User: The target is a DUF3305 domain-containing protein from Pseudomonadota, possibly a single domain of it: MTEITPGIHLAPYRVAVIMERVKLDHRWATERWEAKGVVRDVLPEGSGERVIVSDERITQILFPGFVLKLHPDEAEGYLYNITSPQPKVFVMWQLQDAVARPERLTVSYHEGARWMDTSETVDGVALPPDLVPWIGEFAAAHYKPEPKKKKRYASSKDKGVASHRDGTS

The starting design is an 81-residue minibinder: GEDDGRLRVREGVENDDGEVVEFAFEFDADDSNIDAFLRLYKKYREVRERYADQPAFVARVMAAFMRVLARFQRWRDRVRQ

Predicted starting complex, target first:
């Protein structure tokens, strides 16, 4: 469980992460891991990970015990995410003892993008639809849109981009 | 209509009492996805307050509003090319 950003008043939403291992027919890569999904965690507190699918090619492991917490500074990232064509949960995971273990989750598109710009291993999975109202309520309450810029007089530092372009639409 | 550079959408959603609640929204091509969502969300909040005893209906309204958002996005993409 990774650190939680302090100072947020949250209504906790408990989720579990499904990680999937697929066996490969490749001599140099015998398996590949990815996050497969995020679901509501309905297991008792303190439950450990468990194998939920196991066949010759595919293993799925459920990792319960994640609490989604929202941070006011990420409100725009939440809104950007839930208004996208395919809203996501971003899952950061690491290989530990040959098992891909989820470490951090975010529903902020901006935070997820920052994670993907690092060397971290991050997968995007479908955002459960019942999370949308919950995320939207928090984000709408904390979202601080930047003021729309007034048209500026174009004669000073303008590089020839006319302010009248705003008036064409 | 769309002739004046605006998208007008009407959406009806049946509540648990069998009544169709109708919603109307208007967007223009300058609206951002976030602004459009926040306008939809303001109405959704009103529905949630009024129909707190009908969570299935409230969920259907959110689903309908997300479809409205998707329609706005497709329309805006066409207008802007």
């Amino acid at each position: 469980m990774t650190e939680i950003t302090p100072g947020i008043h949250l209504a906790p939403y408990r989720v579990a992460v499904i990680m999937e291992r697929v066996k490969l027919d490749h001599r140099w890569a015998t398996e590949r891991w990815e996050a497969k999904g995020v679901v509501r965690d309905v297991l008792p507190e303190g439950s450990g990970e468990r194998v939920i699918v196991s066949d010759e090619r595919i293993t799925q492991i459920l990792f319960p015990g994640f609490v989604l917490k929202l941070h006011p500074d990420e409100a725009e990232g939440y809104l950007y995410n839930i208004t996208s064509p395919q809203p996501k949960v971003f899952v950061m995971w690491q290989l530990q003892d040959a098992v891909a273990r989820p470490e951090r989750l975010t529903v902020s598109y901006h935070e997820g993008a920052r994670w993907m710009d690092t060397s971290e291993t991050v997968d995007g999975v479908a955002l459960p639809p019942d999370l949308v109202p919950w995320i939207g309520e928090f984000a709408a309450a904390h979202y601080k849109p930047e003021p729309k810029k007034k048209k500026r007089y174009a004669s000073s530092k303008d590089k020839g981009v006319a302010s009248h372009r705003d008036g064409t639409s | 209509g769309e002739d004046d550079g605006r998208l007008r959408v009407r959406e009806g959603v049946e509540n648990d009492d069998g009544e169709v609640v109708e919603f109307a929204f208007e967007f223009d091509a300058d609206d951002s996805n976030i602004d459009a969502f926040l306008r939809l969300y303001k109405k959704y909040r009103e529905v949630r307050e009024r129909y707190a005893d009908q969570p299935a209906f409230v969920a259907r309204v959110m689903a309908a509003f997300m479809r409205v958002l998707a329609r706005f996005q497709r329309w805006r993409d066409r207008v802007r090319q």

How does it sit on the target?

Advisor: All structures and binding effects here are inferred by computation, not observed. On the binder's first helix, Ile34, Phe37 and Leu38 cover a largely nonpolar patch around target Leu79. Binder Tyr41, Arg45 and Arg48 engage target Glu137, while Tyr44 rests on target Pro133. From the second helix, Met62 and Met66 meet target Pro133 and Val132 respectively, and Leu69 and Gln73 meet target Thr83.

User: The first candidate is F37D/Y41F. Binder Phe37 lies against target Leu79, Ile82, Thr83 and Gly136; Tyr41 hydrogen-bonds to target Pro133 and Glu137 and touches Gly136 and Ala140. Does the pair enhance binding?

Advisor: No, predicted binding falls sharply, and no reliable pose emerges. Burying aspartate's charge is a plausible cause, but this candidate cannot separate the replacements.

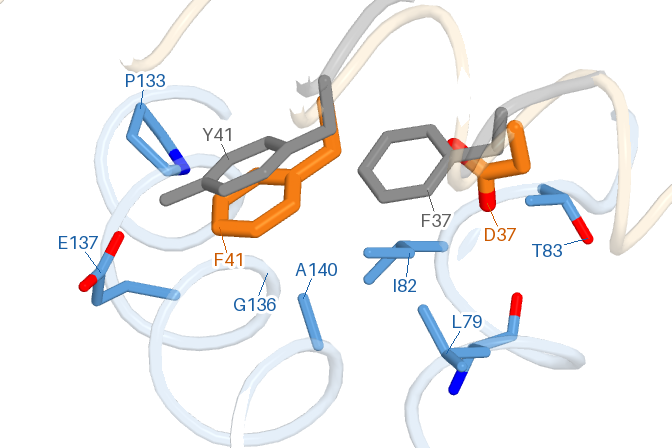
F37D/Y41F overlaid on the parent pose, with old side chains gray, new ones orange and target residues, including Leu79 and Glu137, blue. The close-ups each come from a single predicted structure, whose polar contacts are dashed; the discussion ignores those that don't recur across predictions.

User: Is F37K, replacing only that ring beside target Leu79 and Ile82, a better binder than the parent sequence?

Advisor: No, it is predicted to be far poorer, with no dependable placement. The patch probably needs a nonpolar partner, which charged lysine is not.

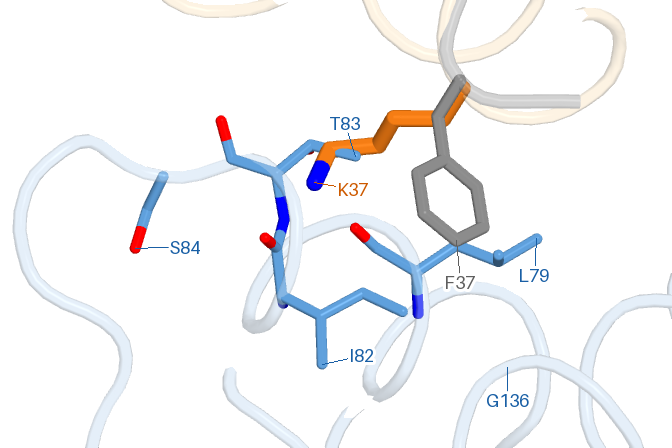
F37K overlaid on the parent pose, near target Leu79, Ile82 and Thr83.

User: Y41K replaces the tyrosine bonded to target Pro133 and Glu137. A help, a hindrance or neither?

Advisor: A large hindrance, by prediction. The binder finds no convincing pose, suggesting that a positive charge near target Glu137 cannot substitute for the ring's packing.

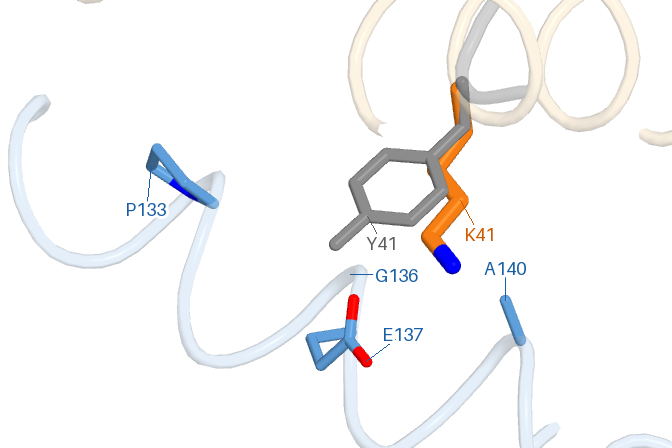
Y41K overlaid on the parent pose, near target Pro133 and Glu137.

User: Binder Leu69 leans on target Thr83. Tell me plainly whether L69F helps or harms.

Advisor: It harms predicted binding. Phenylalanine touches the same threonine, so the contacts leave the loss unexplained.

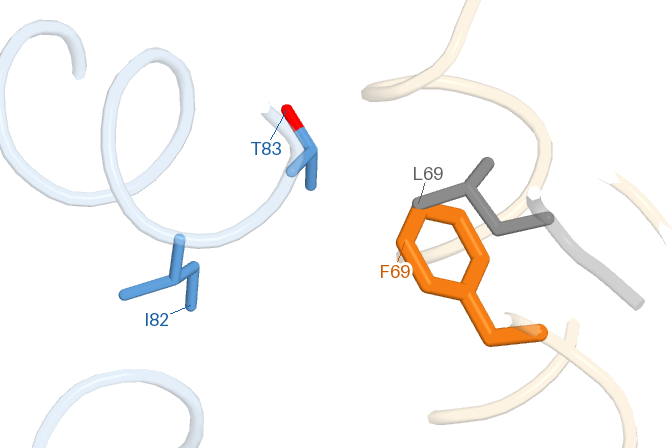
L69F beside target Ile82 and Thr83.

User: Binder Gln73 hydrogen-bonds to the backbone of target Thr83. Does Q73R enhance binding?

Advisor: Yes, modelled binding improves. Arginine keeps that bond and also lies against target Pro85, probably thanks to its longer reach. Q73R joins the parent sequence.

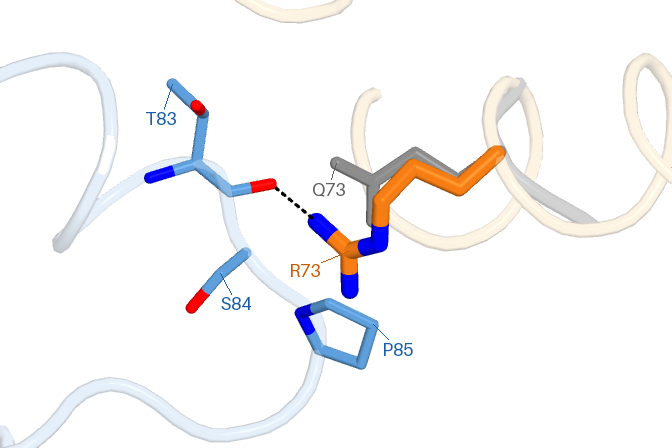
Q73R near target Thr83 and Pro85, with the old binder overlaid on the new pose.

User: Binder Leu38 now touches target Ala140 and Tyr143. Does L38Q make a better binder?

Advisor: No, a poorer one is predicted. Glutamine keeps target Tyr143 but loses Ala140, whose methyl group presumably suits leucine better than a polar amide.

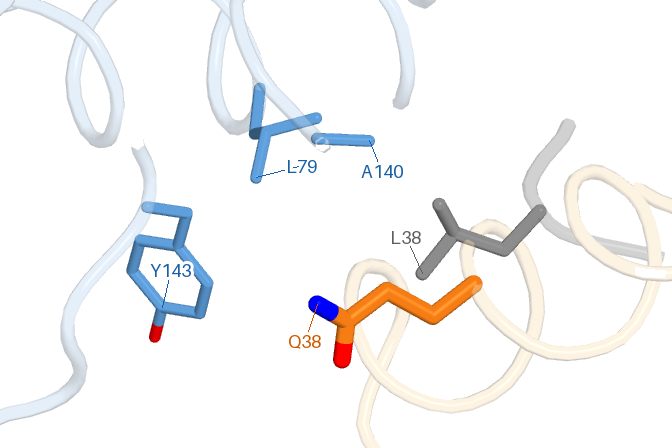
L38Q with target Leu79, Ala140 and Tyr143.

User: D35E/A56S changes a residue on each binder helix, neither in steady contact with the target. What is your verdict?

Advisor: A help to computed binding. Binder Glu35 forms a salt bridge with target Lys148, while Ser56 stays unengaged. Glutamate's extra length may explain the gain, though neither replacement is tested alone. Both carry forward.

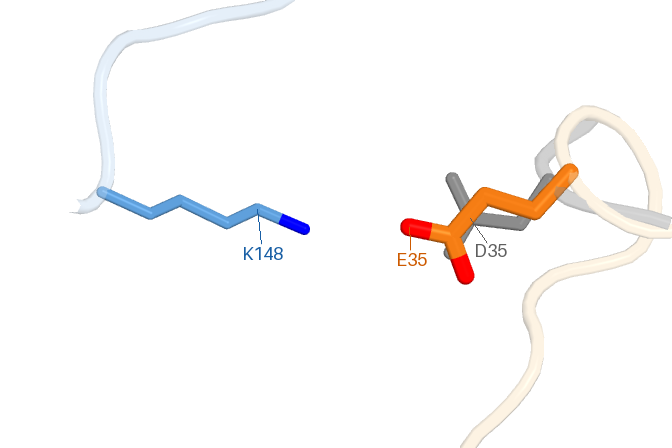
D35E with target Lys148.

User: E35W/R45N replaces that bridging glutamate and an arginine now just grazing target Glu137. Does it help or harm?

Advisor: It harms predicted binding greatly. The binder shifts, its Trp35 only brushes target Pro145, and its Asn45 has no lasting partner. Lost charge pairing may be responsible, but the blame cannot be divided.

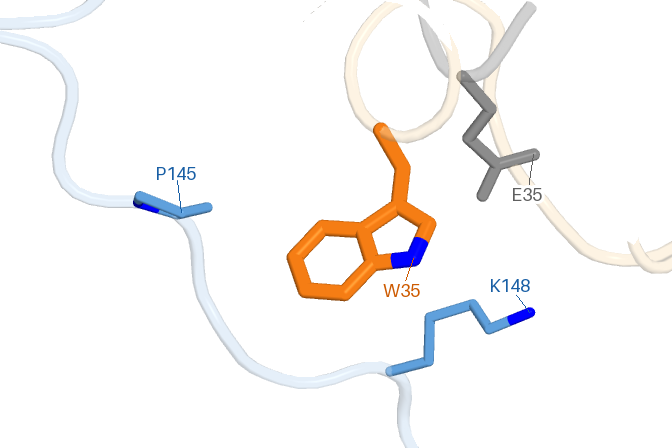
E35W with target Pro145 and Lys148.

User: Binder Tyr41 lies against target Gly136, Glu137 and Ala140, hydrogen-bonding to the glutamate. Does Y41L enhance binding?

Advisor: Yes, stronger binding is predicted. Leucine rests on target Glu137 without hydrogen bonds, and the binder resettles so that its Met62 also reaches target Val132. A compact nonpolar side chain may allow a better overall fit. Y41L enters the parent sequence.

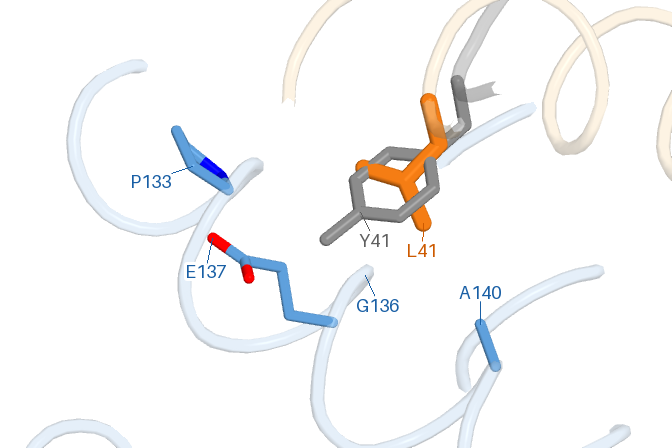
Y41L with target Pro133, Gly136, Glu137 and Ala140.

User: Binder Phe37 still covers target Leu79, Ile82, Thr83 and Gly136. Is F37H better than the parent sequence?

Advisor: No, it is modelled as much poorer, without a trustworthy pose. Histidine is aromatic but smaller and more polar, so a ring alone seems insufficient.

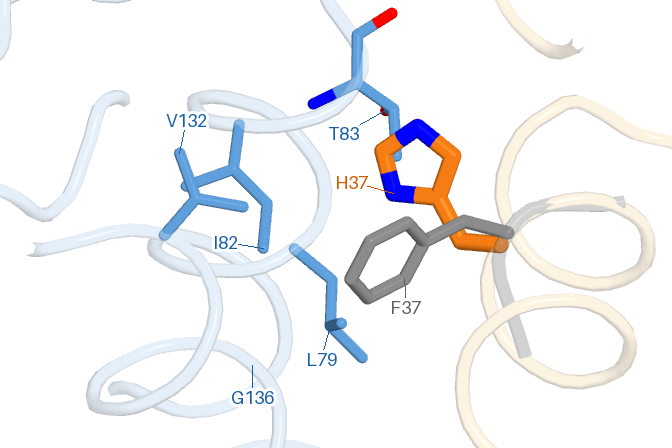
F37H overlaid on the parent pose, near target Leu79, Ile82 and Thr83.

User: Binder Asn33 skims target Thr83. Is N33P a help, a hindrance or neither?

Advisor: Neither, in the predictions. Proline makes the same glancing contact, which probably contributes little. The parent sequence stays.

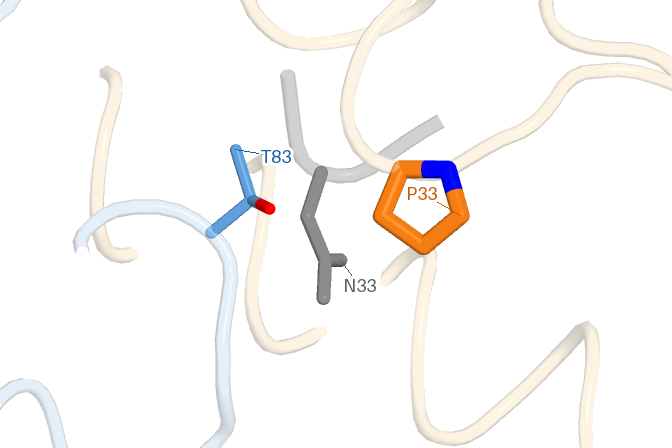
N33P beside target Thr83.

User: Does N33S, at that same light contact, help or harm?

Advisor: Neither: expected binding is about the same. Serine also skims target Thr83, suggesting a tolerant edge position, and is not adopted.

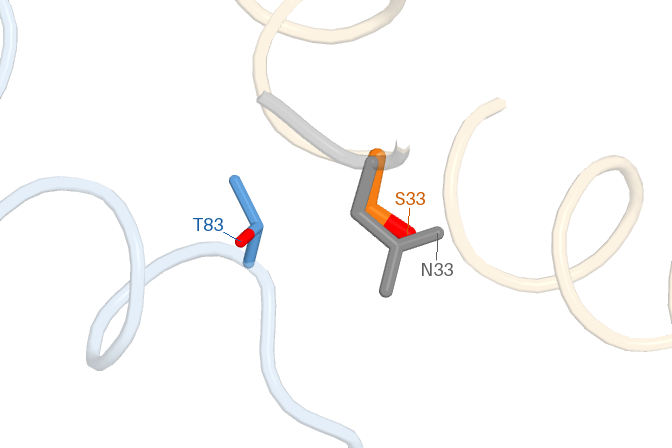
N33S beside target Thr83.

User: F37Y/Y44H changes the binder's rings on the target's Leu79 patch and Pro133, respectively. Does it enhance binding?

Advisor: No, computed binding drops steeply. Binder Tyr37 keeps phenylalanine's contacts, but His44 lets go of target Pro133. In the shifted pose, binder Met62 loses target Val132, although Arg45 gains a salt bridge to target Glu137. A buried hydroxyl, the lost packing or both could be at fault.

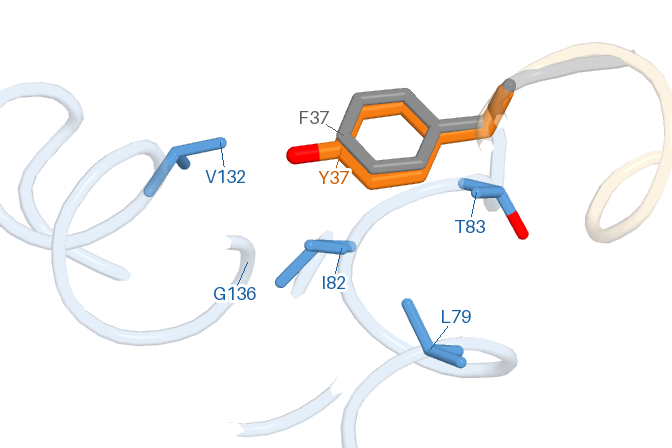
F37Y near target Leu79 and Ile82, with the old binder overlaid on the new pose.

User: Binder Met62 spans target Val132 and Pro133. Is the M62V candidate a better binder?

Advisor: No, it is predicted to be poorer. The pose moves and valine retains only target Pro133, probably being too short to span both.

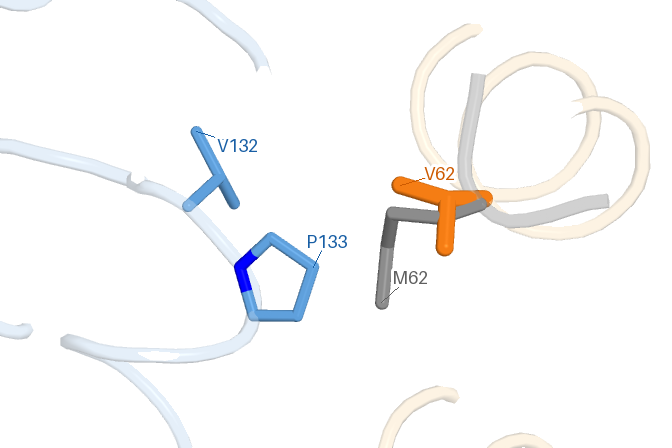
M62V with target Val132 and Pro133.

User: Y44L/M62E replaces the tyrosine on target Pro133 and that same spanning methionine. What is the verdict?

Advisor: A major hindrance to modelled binding. Neither new residue holds a contact, and a salt bridge from binder Arg45 to target Glu137 does not compensate. Together, a shorter side chain and a charged one likely leave this nonpolar spot poorly covered.

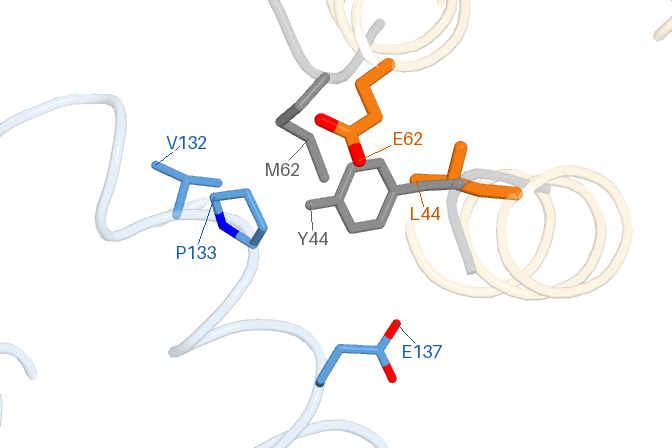
Y44L/M62E with target Val132, Pro133 and Glu137.

User: Leu7, on the binder's first strand, has no stable target contact. Does L7F help or harm?

Advisor: Neither, by prediction. The pose shifts, but phenylalanine also stays off the interface, which probably explains the indifference. Leucine remains.

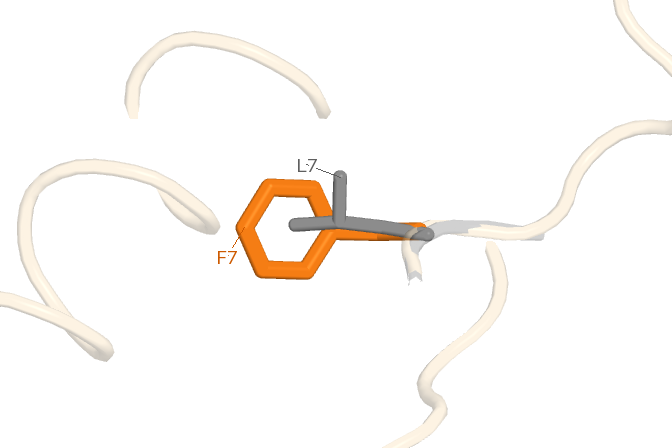
L7F, with the old binder overlaid on the new pose and no target residue close enough to draw.

User: Arg39, on the binder's first helix, also lacks a steady partner. Does R39P enhance binding?

Advisor: No, predicted binding is essentially unaltered. Proline makes no lasting contact, but the binder moves: its Asn33 bonds to the target's Thr83 backbone, its Leu41 takes over target Gly136 from Phe37, and its Leu38 loses target Ala140. These changes may cancel out. The replacement is not kept.

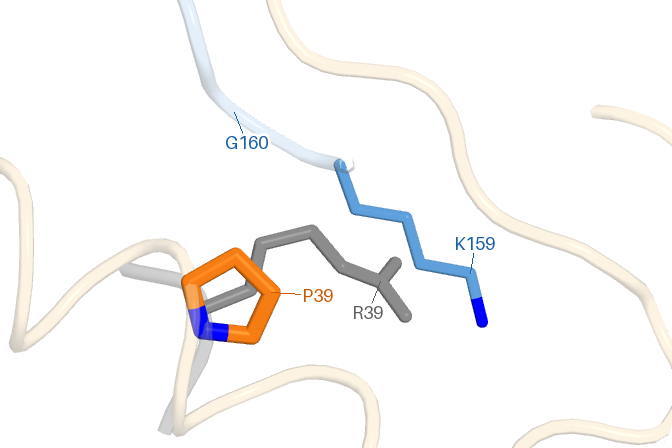
R39P with target Lys159 and Gly160, the old binder overlaid on the new pose.

User: Binder Asn33 grazes target Thr83, and Met66 rests on target Val132. Is N33E/M66Y better than the parent sequence?

Advisor: No, it is expected to bind far more weakly. Binder Glu33 still grazes the threonine, while Tyr66 keeps target Val132 and hydrogen-bonds to the backbone of Ile82. The binder shifts, its Leu41 gaining target Gly136 and its Met62 losing target Val132. Tyrosine's bulk may disturb the fit, though the added charge could also matter.

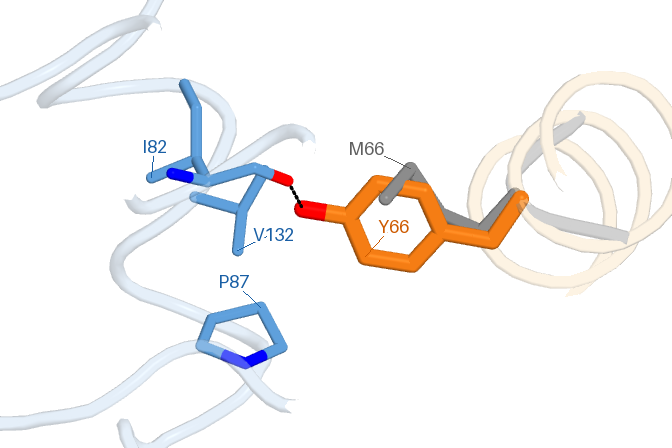
M66Y near target Ile82, Pro87 and Val132, with the old binder overlaid on the new pose.

User: Which design comes out best overall?

Advisor: The one carrying D35E/Y41L/A56S/Q73R, predicted to bind far better than the start, with a confidently modelled interface: GEDDGRLRVREGVENDDGEVVEFAFEFDADDSNIEAFLRLLKKYREVRERYADQPSFVARVMAAFMRVLARFRRWRDRVRQ

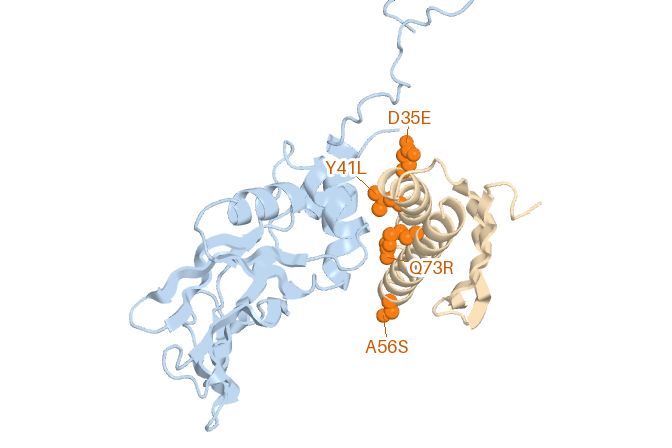
The final complex, with the target pale blue, the binder pale orange and side chains that differ from the start as orange spheres.

User: What does this target want from a binder?

Advisor: The predictions favor nonpolar cover for two areas. Around target Leu79, Ile82 and Tyr143, binder Ile34, Phe37 and Leu38 supply it, and every candidate replacing Phe37 fares far worse. At target Val132 and Pro133, binder Tyr44, Met62 and Met66 supply it, with methionine's reach apparently useful at 62. Leucine is preferred over tyrosine or lysine at binder position 41, and over phenylalanine at 69.

Around this core, the predictions favor long charged side chains: binder Arg73 meets target Thr83 and Pro85, and Arg48, never varied, pairs with target Glu137. Binder Glu35 may help, although its bridge to target Lys148 is not among the final design's steady contacts. Binder positions 7, 33 and 39 tolerate the single replacements tried, without gain.

The changes to avoid are polar or charged residues at binder positions 37 and 38, shortening at 62, and combinations that give up packing on target Val132 and Pro133, even when a new salt bridge or hydrogen bond appears.